Interviewer: The target is a LacI family DNA-binding transcriptional regulator from Lactobacillaceae.

Target sequence: MVTIRDIAKRAGVSVSTASRALNNHPKISEKTRDKIKALADEMGYMPNYNAKNLTNGVSNAVGVVFPPGELSPASNPFYVDILMGINQELRARNGVLSVAIANTMAELTANVESLISQGLIHYFVLLYSKKNDPVIKLLRAQQVNYVVIGDPNADGQPLPTKVGSL

Starting minibinder: SNKENLKKLKELASASGNKPLVMIVIPIKDLEVAKKAKNEKDLVEIVKNRLKKFGPVLVFVHGDEIVIFQPMMDDKELKQEYLESVEEL

Computed backbone of the complex, before any changes:
């Protein structure tokens, strides 16, 4: 399989230059970028789209919010399978998954706020249900879409059964 | 096991100051380093060693895929260096 090292060697450039050219980094000249893209196409290079999406910015980013440790000290072993399933759906849409985990509700809420402001995440999946949830208050205040998994009466319901975005 | 990996994931979050974690999943067939790894345990160590310079990281195998959890980075140049390291796997 053709690697980024193979492209860099063939083009006579560093791996960093080859990678940045393929990712349209603004400091790479148009001439160099076009040369390296043509070489990559000729050689049959296939990029890793999961990693590439991290650098190019994506609108299909999802945050997954774990229950705070203080409310749920035991962990549901199916959470890894849930993360893998969500990631598989996002991969089909060139999306990125981020995870919020904390011990206290206050830390968890701050973590989610960072995902909104710094991660530019506009869709969340909560793995727990809690009345008067400060995370949900934050999501509503920021007009961010969310769904809650594990509500006993939410069987088969689409977008958030309690509140959606507007 | 999923239980052990979930425990390690919580430990990673705590060790990183409860920063958000970014999840990367790569099919093992797409990794060049997988051709030279002696077994799954060796593969995990190779990947972890390549990425540990970016801070604490969790790496494990799930099915036929490598799963990576990395604390969120917001520096564009650091993100580019991270991408380059992943592309070299």
């Amino acid at each position: 399989m053709v690697t980024i090292r193979d492209i860099a060697k063939r083009a006579g450039v560093s791996v960093s230059t080859a990678s940045r050219a393929l990712n349209n980094h603004p400091k790479i000249s148009e001439k160099t970028r076009d040369k390296i893209k043509a070489l990559a196409d000729e050689m049959g290079y296939m990029p890793n789209y999961n990693a590439k999406n991290l650098t190019n910015g994506v609108s299909n980013a999802v945050g997954v919010v774990f229950p705070p440790g203080e409310l749920s000290p035991a962990s549901n072993p199916f959470y890894v399978d849930i993360l893998m399933g969500i990631n598989q759906e996002l991969r089909a849409r060139n999306g990125v998954l981020s995870v919020a985990i904390a011990n206290t509700m206050a830390e968890l809420t701050a973590n989610v706020e960072s995902l909104i402001s710094q991660g530019l995440i506009h869709y969340f999946v909560l793995l727990y249900s809690k009345k008067n949830d400060p995370v949900i208050k934050l999501l509503r205040a920021q007009q961010v879409n969310y769904v809650v998994i594990g509500d006993p009466n939410a069987d088969g319901q689409p977008l958030p059964t309690k509140v959606g975005s507007l | 096991s999923n239980k052990e990996n979930l425990k390690k994931l919580k430990e990673l979050a705590s060790a990183s100051g409860n920063k958000p974690l970014v999840m990367i999943v790569i099919p093992i067939k797409d990794l060049e380093v997988a051709k030279k790894a002696k077994n799954e345990k060796d593969l995990v160590e190779i990947v972890k060693n390549r990425l540990k310079k970016f801070g604490p990281v969790l790496v494990f195998v799930h099915g036929d895929e490598i799963v990576i959890f990395q604390p969120m980075m917001d520096d564009k140049e650091l993100k580019q260096e991270y991408l380059e390291s992943v592309e070299e796997l």

Designer: Every structure and binding outcome here is a computed prediction, not a laboratory measurement.

Interviewer: Should I expect the binder replacements N2S and H62N to boost binding?

Designer: No, expect no change. Binder Asn2 in helix 1 and His62 in strand 2 both hydrogen-bond to target Asp81. The smaller replacements give up those bonds, which suggests they are dispensable. The starting design remains the parent, the design each mutant is built from and compared with.

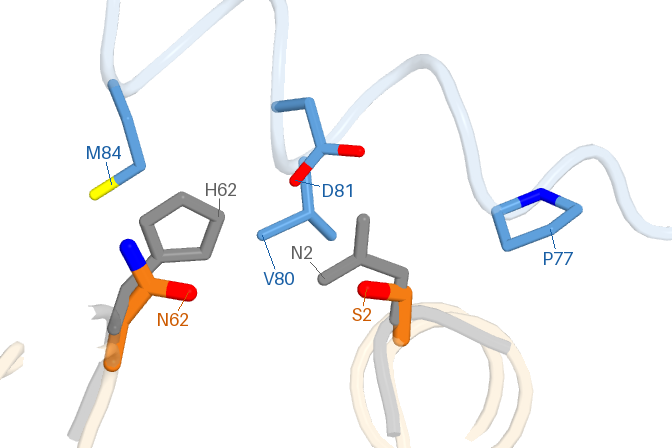
N2S and H62N near target Pro77, Val80, Asp81 and Met84, with old side chains gray, new ones orange and target residues blue. Only one of the repeated predictions is pictured each time, with dashes for its possible hydrogen bonds; the description keeps to bonds found in a majority of the models.

Interviewer: Do K10Y and V22Q make this a weaker binder?

Designer: No, a stronger one is predicted, and it becomes the parent. In helix 1, Lys10 hydrogen-bonds to target Ser75, whereas Tyr10 lies against Phe66, Gly69, Pro73 and Ile101 and bonds to the Pro67 backbone. A ring plausibly suits that largely nonpolar patch. In strand 1, Gln22 keeps valine's contact with target Leu54 and adds a hydrogen bond to Ser98. Either replacement could be responsible.

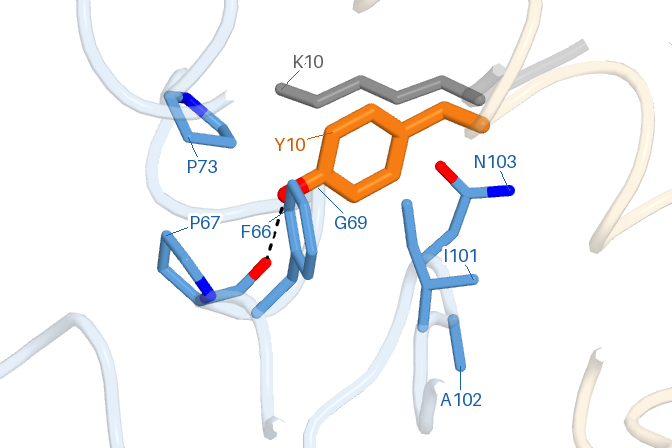
K10Y beside target Phe66, Pro67, Gly69, Pro73 and Ile101.

Interviewer: Describe how the E32A, E88L mutant binds compared with the parent.

Designer: It is modelled to bind much as the parent does, so neither replacement is kept. Ala32 in helix 2 loses touch with target Thr3. Leu88 in helix 4 still meets target Arg5, but without the backbone hydrogen bond or the Val15 contact. These contacts seem to matter little.

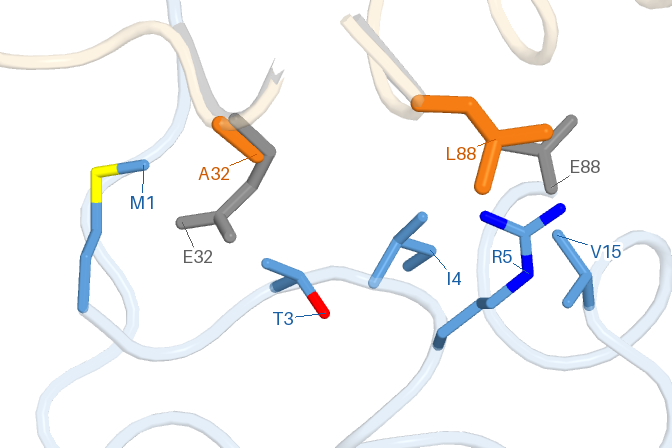
E88L and E32A near target Thr3, Arg5 and Val15.

Interviewer: With S14E and L83P, does the binder become less sticky?

Designer: No, it is predicted to be about equally sticky, and the parent stays. Glu14 in helix 1 drops serine's hydrogen bond to target Asn103. Pro83 in helix 4 gives up leucine's contacts with target Asn23, Ala51 and Thr55. The binder shifts, however, and its Gln22 and Met23 form new hydrogen bonds, which may compensate.

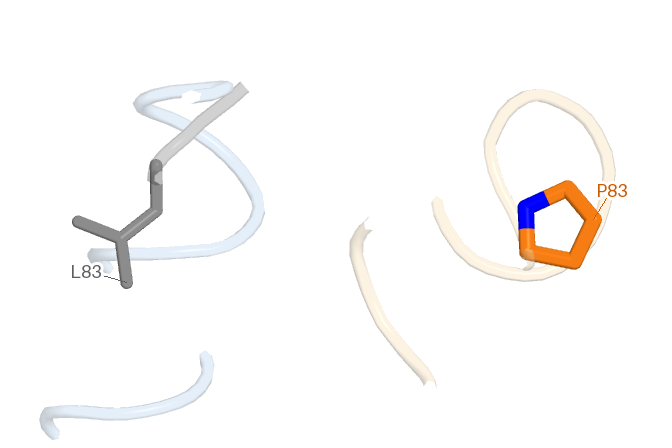
L83P, with the old binder laid onto the new pose and no target residue close enough to draw.

Interviewer: Is binding preserved, improved or reduced following Y10R and V25I?

Designer: Reduced, in the prediction, so both are dropped. Ile25 in strand 1 keeps valine's contacts and adds target Asn87. Arg10 retains only target Ile101 from the patch tyrosine covers. Losing the ring is the likelier cause, though the pairing leaves that unproven.

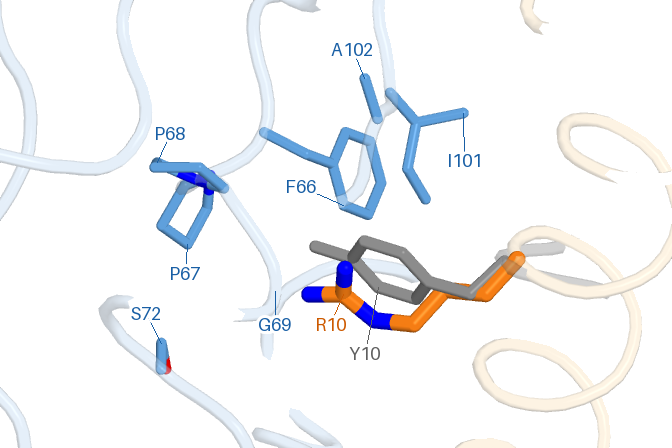
Y10R near target Phe66, Pro67, Gly69 and Ile101.

Interviewer: Should I expect E32D and E87S to boost binding?

Designer: No, expect about the same binding and the same parent. Asp32 lets go of target Thr3, and Ser87 in helix 4 loses glutamate's contact with target Ile4 and hydrogen bond to Ser19. Neither glutamate appears essential.

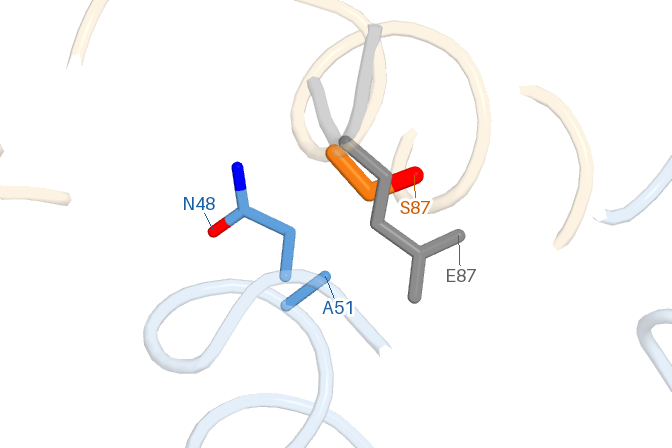
E87S near target Asn48 and Ala51, with the old binder laid onto the new pose.

Interviewer: Do E77M and E87D weaken the binder?

Designer: No, predicted binding is essentially unchanged, and neither is kept. Asp87, though shorter, still reaches target Ile4 and Ser19. Met77 in helix 4 forfeits a salt bridge to target Arg20 and a hydrogen bond to His25, at no apparent cost.

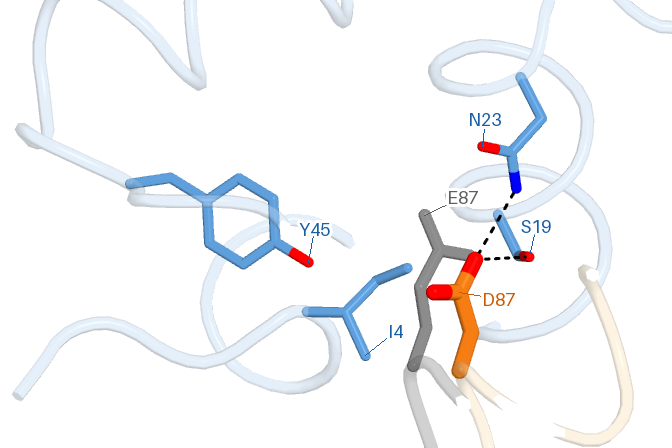
E87D beside target Ile4 and Ser19.

Interviewer: How does the K3L, E88Q mutant compare with the parent?

Designer: It should bind about as well, so the parent stands. Lys3 in helix 1 only grazes the target, while Leu3 rests against its Ser75 and Pro77 without evident benefit. Gln88 reproduces glutamate's contacts with target Arg5 and Val15, so that charge looks unnecessary.

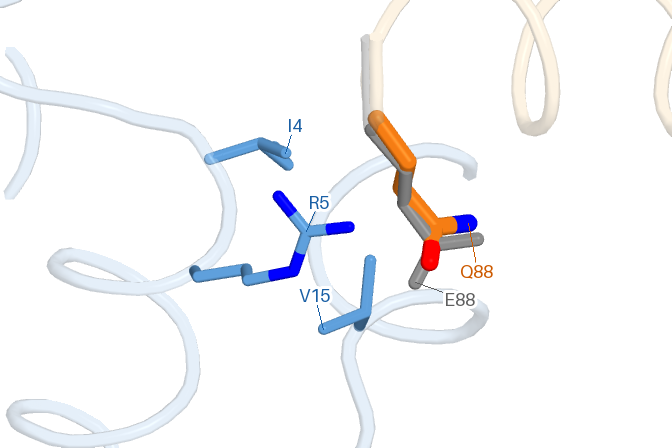
E88Q beside target Ile4, Arg5 and Val15.

Interviewer: With L9V and E65R, does the binder become less sticky?

Designer: Yes, it is predicted to be less sticky, and both are discarded. In helix 1, the shorter Val9 loses leucine's contact with target Phe66. In strand 3, Arg65 touches target Met84 but breaks glutamate's salt bridge to Arg91, bringing like charges near each other. Either loss could explain it.

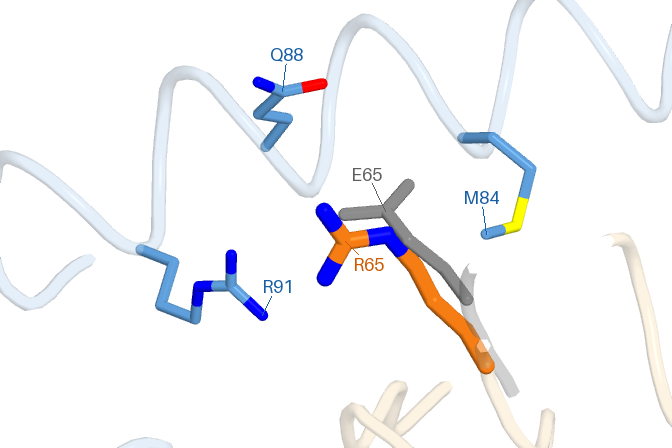
E65R near target Met84, Gln88 and Arg91.

Interviewer: Is binding preserved, improved or reduced following S14K and H62Y?

Designer: Predicted binding improves, making this the new parent. Tyr62 keeps histidine's hydrogen bond to target Asp81 and contact with Met84, and its larger ring also covers Val80. Lys14 loses the bond to target Asn103, so tyrosine seems the likelier contributor. Helix 1 contacts also rearrange: binder Leu6 and Lys7 gain target Leu71, while Tyr10 leaves Pro67, Gly69 and Pro73.

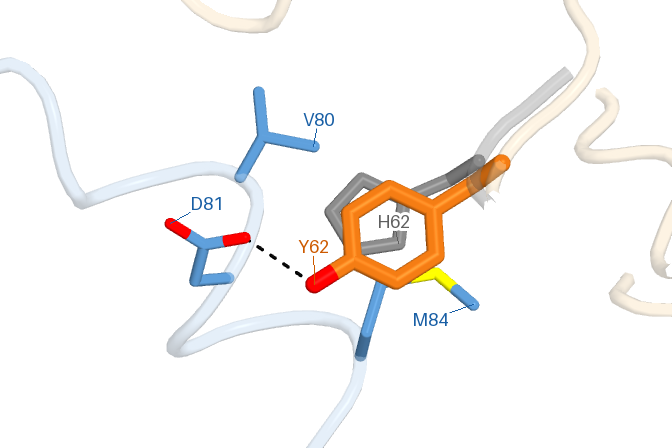
H62Y beside target Val80, Asp81 and Met84.

Interviewer: Should I expect Q80P and V86A to boost binding?

Designer: No, expect a decline, so neither stays. Both are in helix 4. Pro80 loses glutamine's hydrogen bond to target Ser19 and contacts with Arg20 and His25, while Ala86 exchanges target Tyr49 for Ala51 and Leu54. The whole binder shifts, perhaps because proline disturbs the helix, although L83P is tolerated nearby.

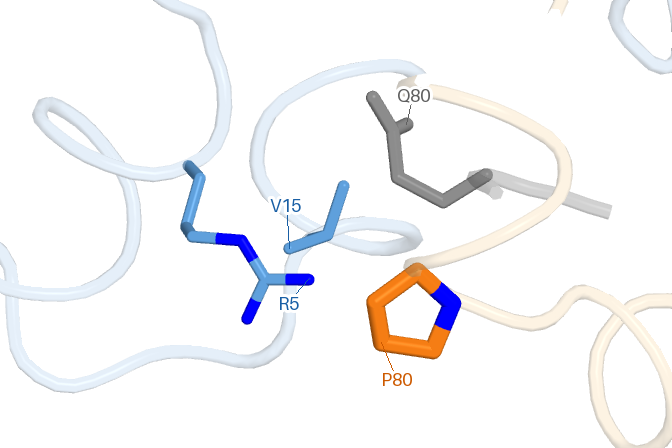
Q80P near target Arg5 and Val15, with the old binder laid onto the new pose.

Interviewer: Do I26V and E65I make this a weaker binder?

Designer: Yes, weaker by prediction, and the parent holds. The smaller Val26 in strand 1 no longer reaches target Tyr49, and uncharged Ile65 cannot pair with target Arg91. That salt bridge again looks useful, though it is not lost alone.

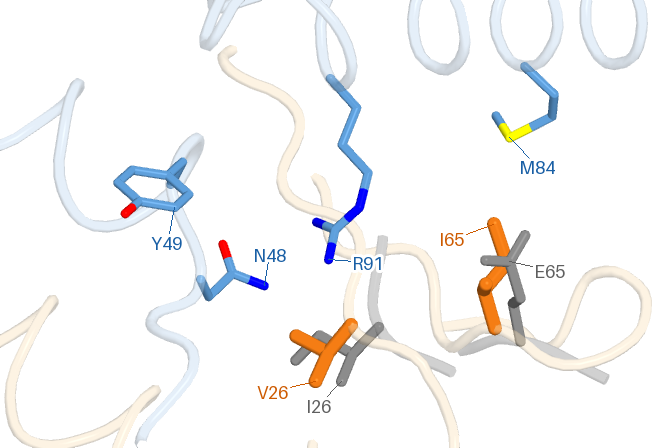
E65I and I26V near target Asn48, Tyr49, Met84 and Arg91.

Interviewer: Describe how the Q22E, E77Q mutant binds.

Designer: It is computed to bind like the parent, which stays. Glu22 gives up glutamine's hydrogen bonds to target Leu97 and Ser98 and only brushes Leu54. Gln77 loses the salt bridge to target Arg20. This hints that Tyr10 contributes more than Gln22 to their joint gain.

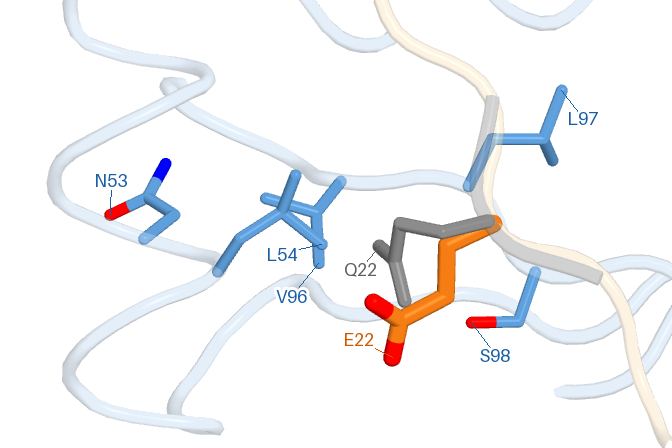
Q22E near target Leu54, Leu97 and Ser98.

Interviewer: With E65R and Q80R, does the binder become less sticky?

Designer: Yes, lower stickiness is predicted, and neither is kept. Arg65 again breaks the bridge to target Arg91. Arg80 keeps target His25 but loses Ser19 and Arg20. Both put positive charge near a target arginine, so repulsion may contribute.

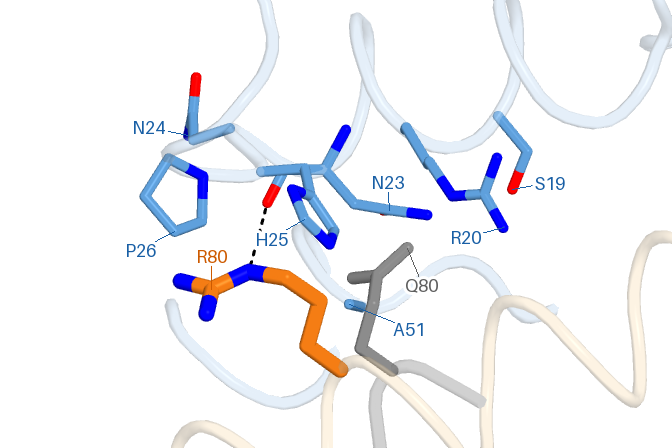
Q80R near target Ser19, Arg20 and His25.

Interviewer: Is binding preserved, improved or reduced following F60Y and E87F?

Designer: Reduced, according to the model, so both go. In strand 2, Tyr60 loosens phenylalanine's contact with target Val80. Phe87 loses the hydrogen bonds to target Ser19 and Tyr49. Since serine and aspartate are tolerated at 87 in an earlier parent, I suspect phenylalanine's bulk, or the new hydroxyl at 60 beside a nonpolar surface.

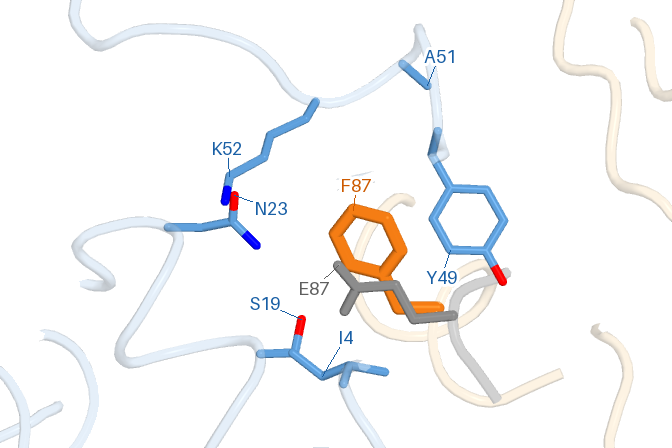
E87F near target Ile4, Ser19, Asn23 and Tyr49.

Interviewer: Should I expect F69Y and L83K to boost binding?

Designer: No, a decline is expected, and the parent remains. Tyr69 in strand 3 touches target Leu83 just as phenylalanine does. Binder Lys83 loses target Ala51 but hydrogen-bonds to Asn23 and Thr55. The contacts don't clearly explain the result, though burying a charge or hydroxyl could be costly.

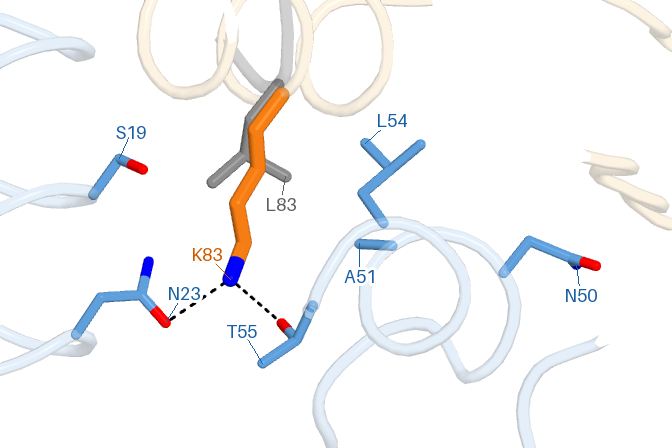
L83K near target Asn23, Ala51, Leu54 and Thr55.

Interviewer: Do Y10F and Q80E weaken the binder?

Designer: Yes, the prediction is weaker binding, so neither is carried forward. Phe10 keeps target Phe66, Leu71 and Ile101 but loses Glu70. Glu80 loses target Ser19 and Arg20 and scarcely reaches His25. Position 80 is a recurring suspect, though tyrosine's hydroxyl may matter too.

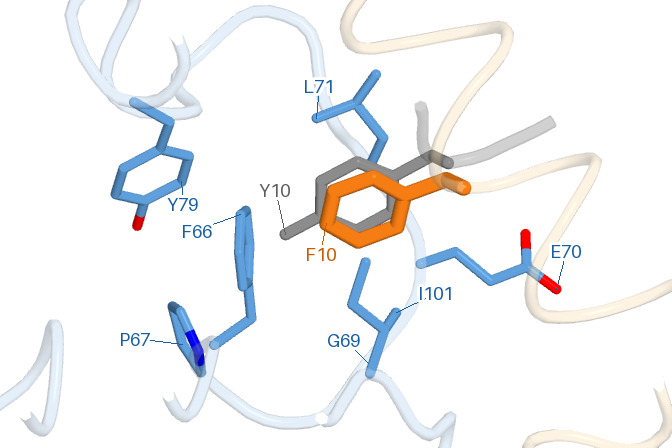
Y10F near target Phe66, Glu70, Leu71 and Ile101.

Interviewer: Which design is best overall?

Designer: The one carrying K10Y, S14K, V22Q and H62Y. It is predicted to bind far better than the start, with a confidently modelled interface.

Final sequence: SNKENLKKLYELAKASGNKPLQMIVIPIKDLEVAKKAKNEKDLVEIVKNRLKKFGPVLVFVYGDEIVIFQPMMDDKELKQEYLESVEEL

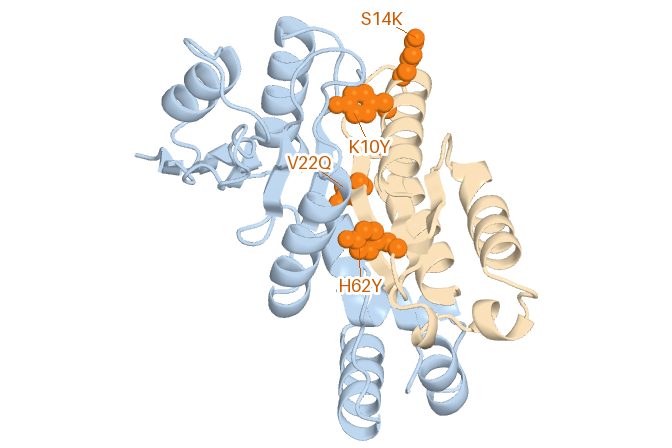
The final complex, with the target pale blue, the binder pale orange and side chains that differ from the start as orange spheres.

Interviewer: What does this target want from a binder?

Designer: The predictions favor nonpolar coverage around a backbone pairing of binder Leu21 and Met23 with target Val99 and Leu97. In helix 1, they favor Leu9 and an aromatic residue, preferably tyrosine, at 10, facing target Phe66 and Ile101. On the strands, they favor Phe60 and Tyr62 over target Val80, with Tyr62 also bonding to Asp81, and Ile26 against target Tyr49.

Among polar positions, they favor Glu65 opposite target Arg91 and Gln80 beside target Ser19 and Arg20. Binder positions 2, 3, 14, 32, 77 and 88 look permissive.

They argue against shrinking binder Leu9 or Ile26, placing arginine at 10, 65 or 80, lysine at 83 or phenylalanine at 87, and adding hydroxyls at 60 or 69. Because every replacement comes paired with another, each preference remains an inference.